# Nanobody variants against the bacterial ATP-dependent Clp protease adaptor ClpS

Target, ClpS: MSTQTQEVLELEVVETLEKNIVVFNDEVNTFDHVIDTFVSILKHSEHQAEQCAWIIHTKGKCKVKNGTYEDLEPLCTAILDSGINAEIQ

Starting nanobody, numbered sequentially along the chain: QVQLVESGGSLVQPGGSLRLSCAASGRTLSDYIVGWFRQAPGKEREFVAAILVRLGFTNYADSAKGRFTLSRDNTKNTVYLQMNSLKPDDTAVYYCAAYVPPGYVDKAESYDYWGQGTQVTVSS

In silico complex, binder last:
């Protein structure tokens, strides 16, 4: 592998990391629904999901998962399909 | 369905401490968020602090952070607000209130059940 090829690959890895799914508070979803969604879709522990739900509720939003866009997109879509307001930032 | 009764309000000097109690009857508070609000004469009701009783998670208004501490005693179905380093600006009627999400923790409109209030006066 040439030195130039190695440097390009390293730059692409850096650029594709550190995206986040951000979930927003609403007046529709119960705590239990939000918690169950985070455990099932994001594989949170129950405790982690409970903490995130509290932060969403009290601060209006929470970063709930970090990763590459490719890894996060299907997870964010599943959260949106469950009726929870979310986006990748 | 939930009846809330506050107690513990009194006259104290600046720098003093008080512990307010919010005792519930009718239902256990375990599924509820319990919040404290206060209202000084001529002012709107102001959020102070809230606790998610089941999990013990707390949220404090900026005016309360570092001075006020929420706790709970599930055997007595009671939430406590420990108030330290009291200032004249803390003078108000303090209300406890409860609701179950969804809603907004710092909006009085979200709360379904309210106590009658307890007077706290901080004066030299």
């Amino acid at each position: 592998m040439s030195t130039q090829t190695q440097e390009v690959l390293e730059l692409e890895v850096v650029e594709t990391l550190e995206k986040n799914i951000v979930v927003f508070n609403d007046e529709v979803n119960t705590f239990d629904h939000v918690i169950d969604t985070f455990v099932s879709i994001l594989k949170h522990s129950e405790h982690q999901a409970e903490q995130c739900a509290w932060i969403i509720h009290t601060k209006g939003k929470c970063k709930v998962k970090n990763g590459t866009y490719e890894d996060l997109e299907p997870l964010c879509t599943a959260i949106l399909d469950s009726g929870i307001n979310a986006e990748i930032q | 369905q939930v009846q809330l009764v506050e107690s513990g309000g009194s006259l104290v000097q600046p720098g003093g401490s008080l512990r307010l109690s919010c005792a519930a009857s009718g239902r256990t508070l375990s599924d509820y968020i319990v919040g404290w609000f206060r209202q000084a004469p001529g002012k709107e009701r102001e959020f102070v602090a809230a606790i998610l009783v089941r999990l013990g998670f707390t949220n404090y208004a900026d005016s309360a952070k570092g001075r006020f501490t929420l706790s709970r005693d599930n055997t007595k179905n009671t939430v406590y607000l420990q108030m330290n380093s009291l200032k004249p600006d803390d003078t108000a009627v303090y209300y406890c209130a409860a609701y179950v999400p969804p809603g907004y923790v710092d909006k009085a409109e979200s709360y379904d059940y309210w106590g009658q209030g307890t007077q706290v006066t901080v004066s030299s």

All structures and effects on binding came from a prediction model, so they are plausible estimates rather than measurements.

## Tyrosine 99 to arginine

Replacing tyrosine 99 with arginine in CDR3 gave a variant that scored far below its parent, the starting nanobody. Tyr99 had rested against target His57 and hydrogen-bonded to it. With arginine, the nanobody could not be placed reliably, suggesting that this version of the loop depended on the tyrosine's support. The replacement was dropped.

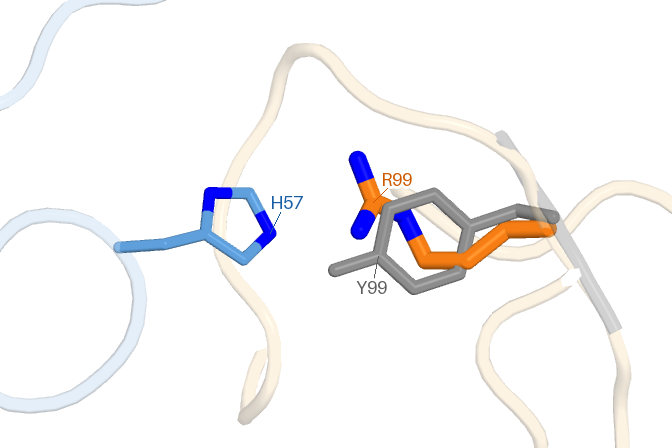
Tyrosine 99 to arginine beside target His57, with the old side chain in gray, the new one in orange and the target in blue. The close-ups each come from a single predicted structure, whose polar contacts are dashed; some don't hold up in repeat predictions, and the text doesn't count them.

## Glycine 103 to leucine

The variant changing glycine 103 to leucine in CDR3 also scored far below the parent and was discarded. Gly103 had only grazed target Asn25, Asp26 and His57, whereas leucine lay against target Glu27 and made a backbone hydrogen bond to His57. These added contacts did not explain the decline, though the loop, with its original neighboring residues, may have needed glycine's flexibility.

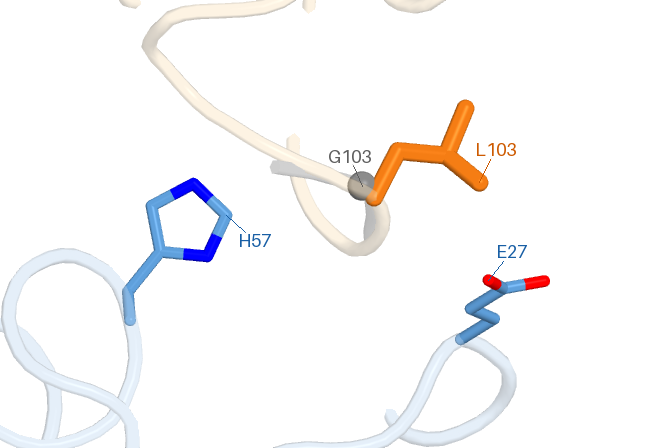
Glycine 103 to leucine, with target Glu27 and His57.

## Aspartate 106 to glutamate

Changing aspartate 106 to glutamate in CDR3 left the variant about level with the parent. Neither residue made a consistent contact with ClpS, so lengthening the side chain while keeping its charge probably altered little. Asp106 stayed.

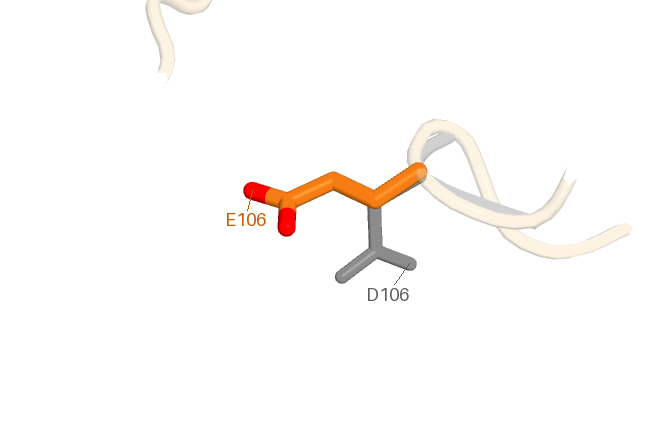
Aspartate 106 to glutamate, with no target residue near enough to show.

## Proline 102 to serine, glycine 103 to leucine and tyrosine 104 to glutamine

A variant combining proline 102 to serine, glycine 103 to leucine and tyrosine 104 to glutamine scored above the parent and became the new parent.

Previously, Pro102 had leaned on target Glu27 and Val28, and Tyr104 had touched and hydrogen-bonded to Glu27. Now Leu103 nestled among target Asn25, Asp26, Asn29, Phe31, Val34 and Ile56, the last three offering a nonpolar pocket suited to leucine. The backbones of Leu103 and Gln104 hydrogen-bonded to those of target Asn29 and Asp26, respectively. Gln104 still lay against target Glu27, and both it and Ser102 made backbone hydrogen bonds to target His57.

Elsewhere, binder Pro101 gained a backbone hydrogen bond with target Phe31. Target His57 lost its close contacts with binder Tyr99 and Pro101, instead meeting binder Ile33 and hydrogen-bonding to Asp106. Since Leu103 alone had been harmful, one or both neighboring replacements probably let the loop bring it into the pocket.

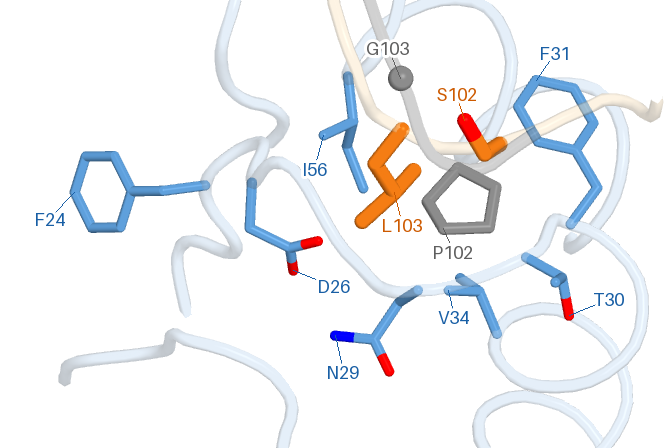
Glycine 103 to leucine and proline 102 to serine near target Asn29, Phe31, Val34 and Ile56, with the old binder overlaid on the new pose.

## Leucine 52 to isoleucine

With leucine 52 changed to isoleucine in CDR2, the variant scored far below the parent. Leu52 had sat against the aromatic rings of target Phe31 and Trp54, and the variant had no dependable binding pose. Isoleucine is similarly nonpolar but branches closer to the backbone, so shape was the likely difficulty. Leu52 was retained.

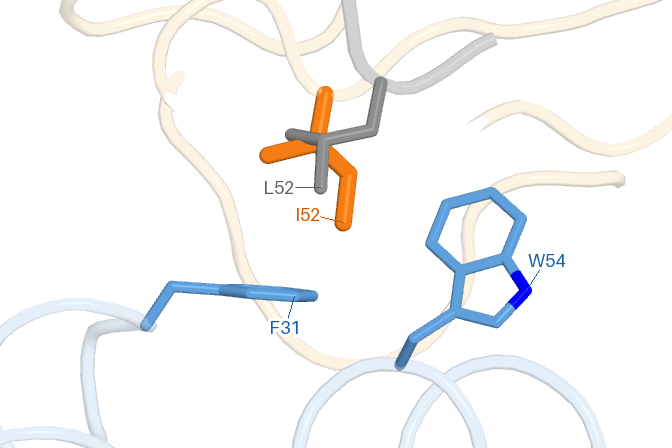
Leucine 52 to isoleucine, with target Phe31 and Trp54.

## Phenylalanine 57 to leucine, leucine 103 to phenylalanine and aspartate 106 to glutamine

Together, phenylalanine 57 to leucine, leucine 103 to phenylalanine and aspartate 106 to glutamine scored far below the parent, and none was kept. In CDR2, Leu57 preserved the contacts with target Gln51 and Trp54. Gln106 stayed against target His57, though the hydrogen bond now ran between their backbones. Phe103 retained much of leucine's surroundings but lost the contact with target Phe31 and the backbone bond with Asn29. The larger ring may have fitted the pocket poorly, but its effect could not be separated from the others.

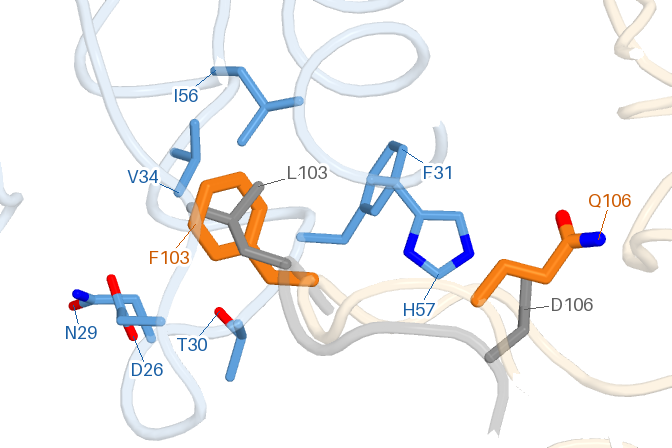
Leucine 103 to phenylalanine and aspartate 106 to glutamine, with target residues including Asn29, Phe31, Val34 and His57.

## Arginine 54 to tyrosine, threonine 58 to lysine and leucine 103 to isoleucine

This variant changed arginine 54 to tyrosine, threonine 58 to lysine and leucine 103 to isoleucine, and it scored far below the parent. In CDR2, Arg54 had formed a salt bridge with target Glu50, and binder Thr58 had brushed target Trp54. Leu103 had occupied the pocket. No trustworthy complex emerged for the variant, so the responsible replacement remained unknown and the parent stood.

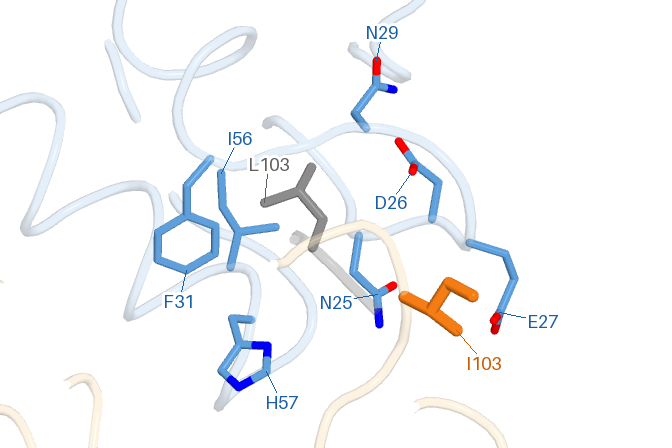
Leucine 103 to isoleucine near target Asn29, Phe31 and Ile56, with the variant overlaid on the parent's pose.

## Aspartate 106 to leucine

The replacement of aspartate 106 with leucine scored below the parent and was not kept. Asp106 had touched and hydrogen-bonded to target His57. Leu106 made a backbone bond to that histidine, but also reached target Asn25, Phe31 and Val34 and paired with the backbone of Asn29, all partners of Leu103 in the parent.

Binder Leu52 lost its contact with target Phe31, Pro101 lost its backbone bond to the same residue, and binder Ile33 left target His57. Binder Phe57 met target His47, and binder Asn59 hydrogen-bonded to target Lys59, but that lysine also lay near the like charge of binder Lys65. A second leucine may have competed for the pocket and pulled the interface into a poorer arrangement.

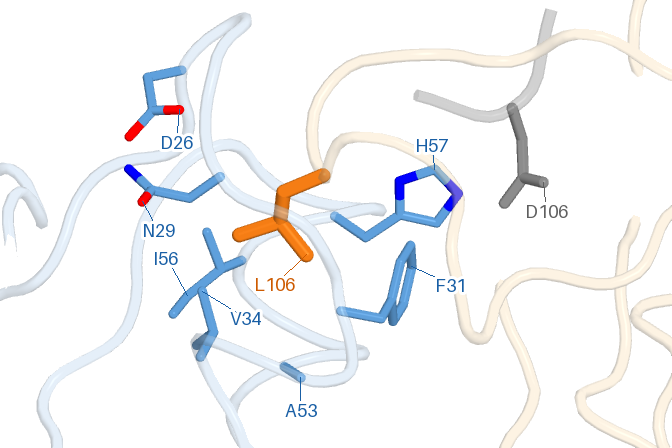
Aspartate 106 to leucine near target Asn29, Phe31, Val34 and His57, with the old binder overlaid on the new pose.

## Valine 105 to lysine

Changing valine 105 to lysine in CDR3 lifted the score above the parent's, and the replacement was carried forward. Both residues only skimmed target Asn25 and His57, and the one other difference was that Leu103 no longer pressed on target Asp26. Lysine may have suited a largely exposed position, but the contacts did not account for the gain.

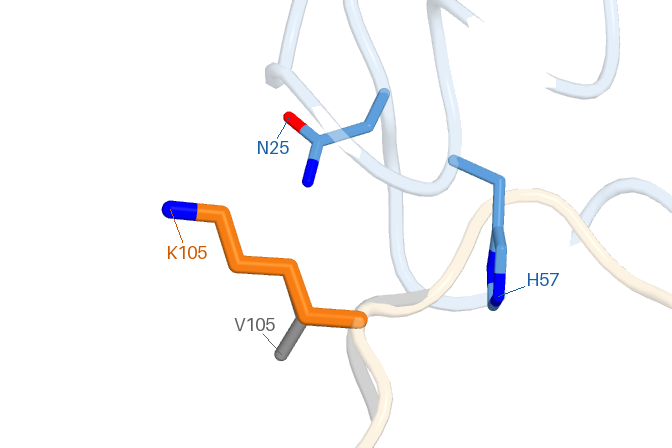
Valine 105 to lysine, with target Asn25 and His57.

## Tyrosine 99 to arginine in the Lys105 parent

In this parent, tyrosine 99 to arginine scored above the unchanged sequence and was adopted. Tyr99 had already lost its hydrogen bond to target His57 when CDR3 rearranged, and it now made only glancing contact there, as did arginine. Nearby, Gln104 gained a hydrogen bond to target Glu27, which may have contributed. A replacement that had been very damaging in the starting nanobody thus became useful, probably because the tyrosine no longer supported the interface.

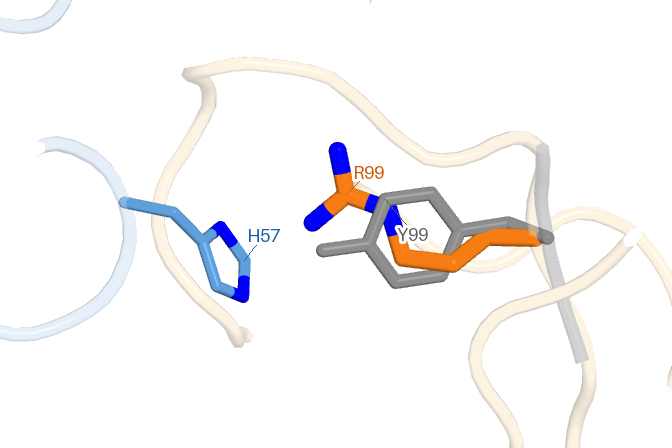
Tyrosine 99 to arginine, with target His57.

## Leucine 52 to methionine, phenylalanine 57 to arginine and leucine 103 to isoleucine

Combining leucine 52 to methionine, phenylalanine 57 to arginine and leucine 103 to isoleucine put the variant far below the parent, which was retained. Leu52 had contacted target Phe31 and Trp54, Phe57 had covered target Glu50, Gln51 and Trp54, and Leu103 had filled the pocket. The variant's position on ClpS was uncertain. Disturbing nonpolar packing in both loops was a plausible cause, although no single replacement could be blamed.

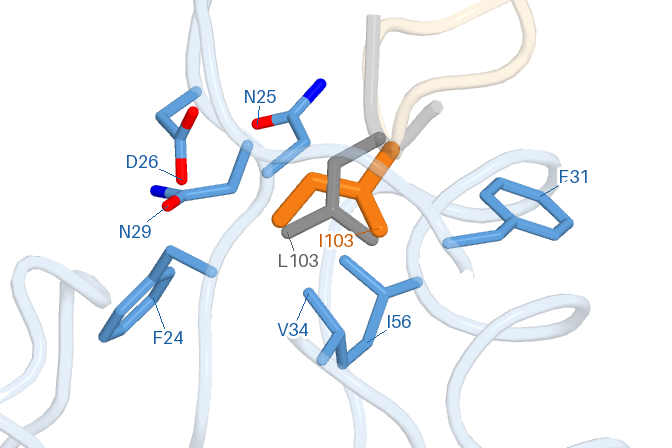
Leucine 103 to isoleucine, with target residues including Phe24, Phe31, Val34 and Ile56.

## Leucine 55 to glutamate, leucine 103 to aspartate and glutamine 104 to arginine

The variant with leucine 55 to glutamate, leucine 103 to aspartate and glutamine 104 to arginine scored far below the parent and was set aside. It had no reliable pose. In the parent's arrangement, Glu55 would have faced the like charge of target Glu50, where leucine had rested, and Asp103 would have buried a charge in the pocket. Gln104's hydrogen bonds to target Asp26, Glu27 and His57 were also at risk. Any of these could have contributed.

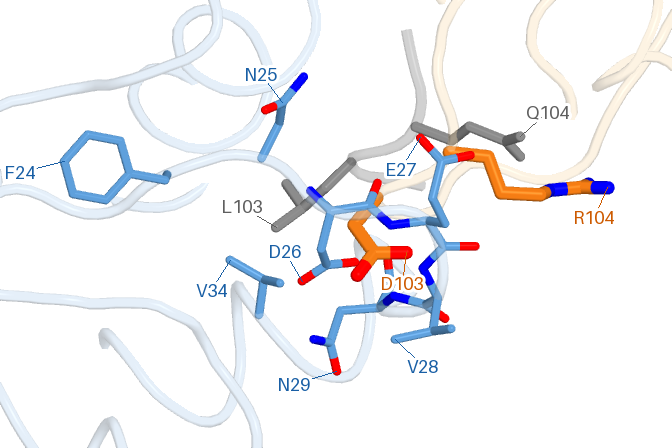
Leucine 103 to aspartate and glutamine 104 to arginine near target Asp26, Glu27, Asn29 and Val34, with the variant overlaid on the parent's pose.

## Isoleucine 51 to tyrosine

Isoleucine 51 to tyrosine, in CDR2, scored about the same as the parent and was not adopted. Ile51 had only grazed target Trp54, and tyrosine made no lasting contact, so the position seemed to contribute little to the interface.

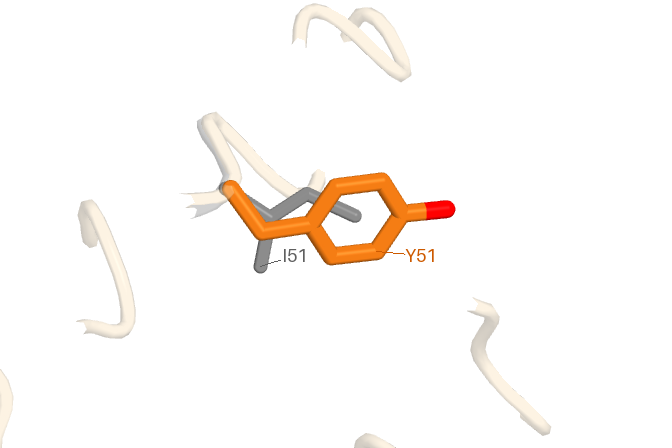
Isoleucine 51 to tyrosine, with no target residue close enough to draw.

## Arginine 54 to asparagine

After arginine 54 was changed to asparagine, the variant scored on a par with the parent. The salt bridge to target Glu50 disappeared, and asparagine found no steady partner. That bridge was apparently worth little, as is common for charge pairs exposed to water. Arg54 remained.

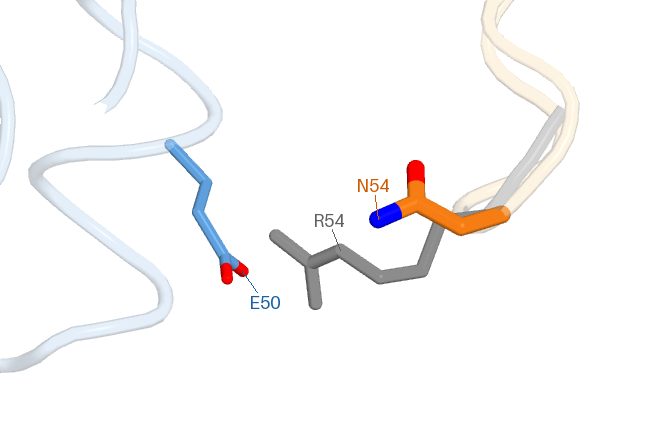
Arginine 54 to asparagine, with target Glu50.

## Isoleucine 33 to threonine

Replacing isoleucine 33 with threonine in CDR1 sent the score far below the parent's. Ile33 had fitted against target Trp54 and His57, while the smaller, more polar threonine scarcely reached Trp54. Lost nonpolar contact with those rings was the likely cause, and Ile33 was kept.

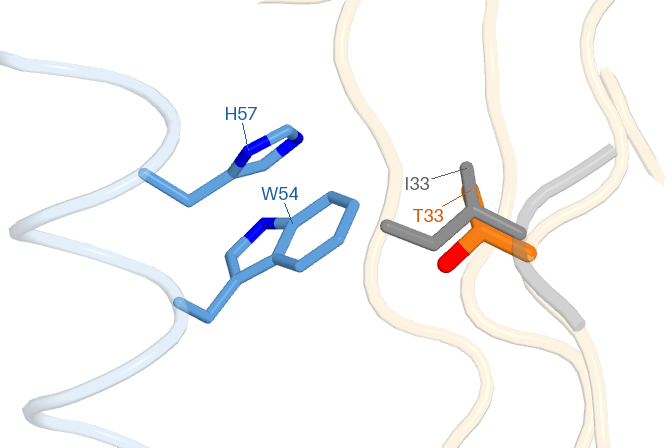
Isoleucine 33 to threonine, with target Trp54 and His57.

## Lysine 105 to serine

The variant changing lysine 105 to serine scored roughly level with the parent, so Lys105 stayed. Both side chains touched target Asn25 and His57 only lightly. This suggested that the earlier gain over valine had not required a positive charge, and might have come from polarity or from removing a branch next to the backbone.

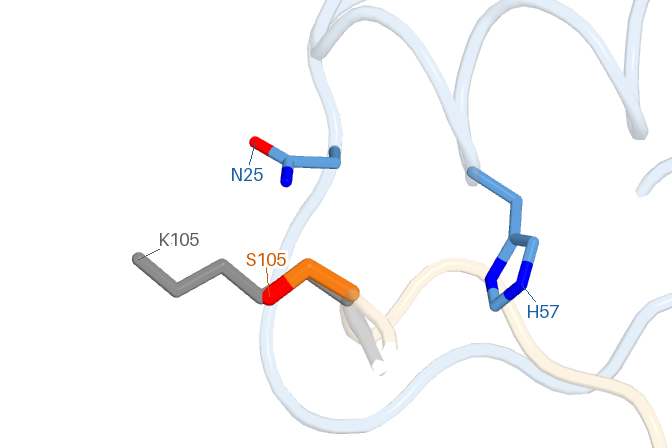
Lysine 105 to serine, with target Asn25 and His57.

## Leucine 52 to isoleucine in the Arg99 parent

Leucine 52 to isoleucine again scored far below the parent and was rejected. This time isoleucine was modelled against target Phe31 and Trp54, just as leucine had been. The contacts therefore offered no explanation, though the repeated decline pointed to a strict preference in side-chain shape.

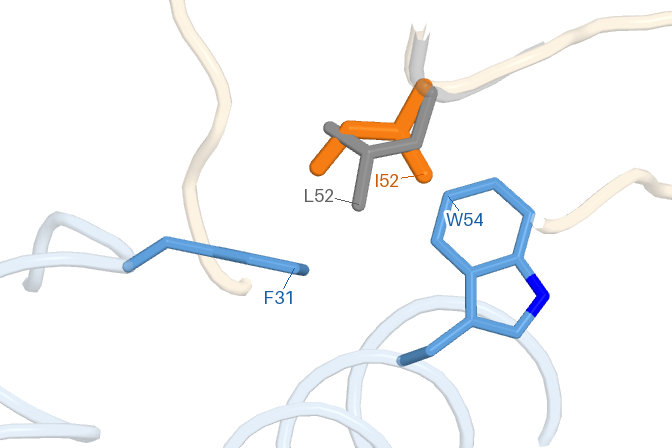
Leucine 52 to isoleucine beside target Phe31 and Trp54.

## The resulting nanobody

The best design scored far above the start. It carried tyrosine 99 to arginine, proline 102 to serine, glycine 103 to leucine, tyrosine 104 to glutamine and valine 105 to lysine, all in CDR3. Its interface was predicted with confidence and also included a salt bridge from Lys107 to target Glu27.

Best design: QVQLVESGGSLVQPGGSLRLSCAASGRTLSDYIVGWFRQAPGKEREFVAAILVRLGFTNYADSAKGRFTLSRDNTKNTVYLQMNSLKPDDTAVYYCAARVPSLQKDKAESYDYWGQGTQVTVSS

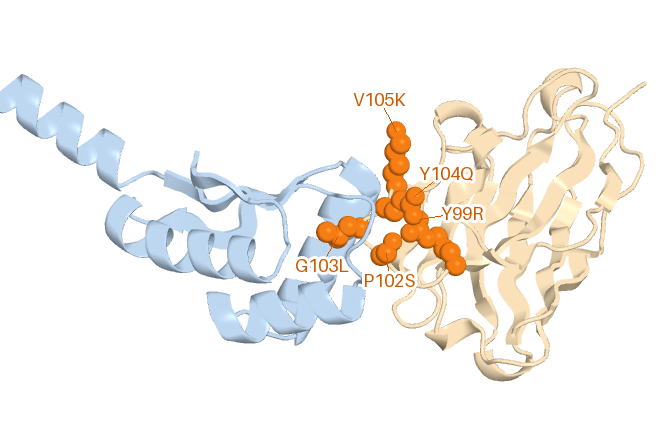
The whole final complex, with ClpS in pale blue, the nanobody in pale orange and the side chains that differ from the start as orange spheres.

## What the predictions favored against ClpS

The predictions favored leucine at binder position 103, seated against target Phe31, Val34 and Ile56. It was favorable in the company of Ser102 and Gln104, in a loop whose backbone hydrogen-bonded to target Asp26, Asn29 and Phe31. They also favored a nonpolar patch around target Trp54, formed by binder Ile33, Leu52 and Phe57, although Phe57 was never tested alone. With that loop in place, arginine was preferred to tyrosine at 99, a polar residue to valine at 105, and aspartate to leucine at 106. Binder positions 51 and 54 tolerated the single replacements tried.

The predictions argued against a smaller polar residue at binder position 33, isoleucine at 52 and a second leucine at 106. Variants with phenylalanine, isoleucine or aspartate at 103 all scored far below their parents, though always alongside other replacements. Arg99 and Leu103 were each strongly disfavored on their own in the starting loop, so their predicted value depended on the rest of CDR3.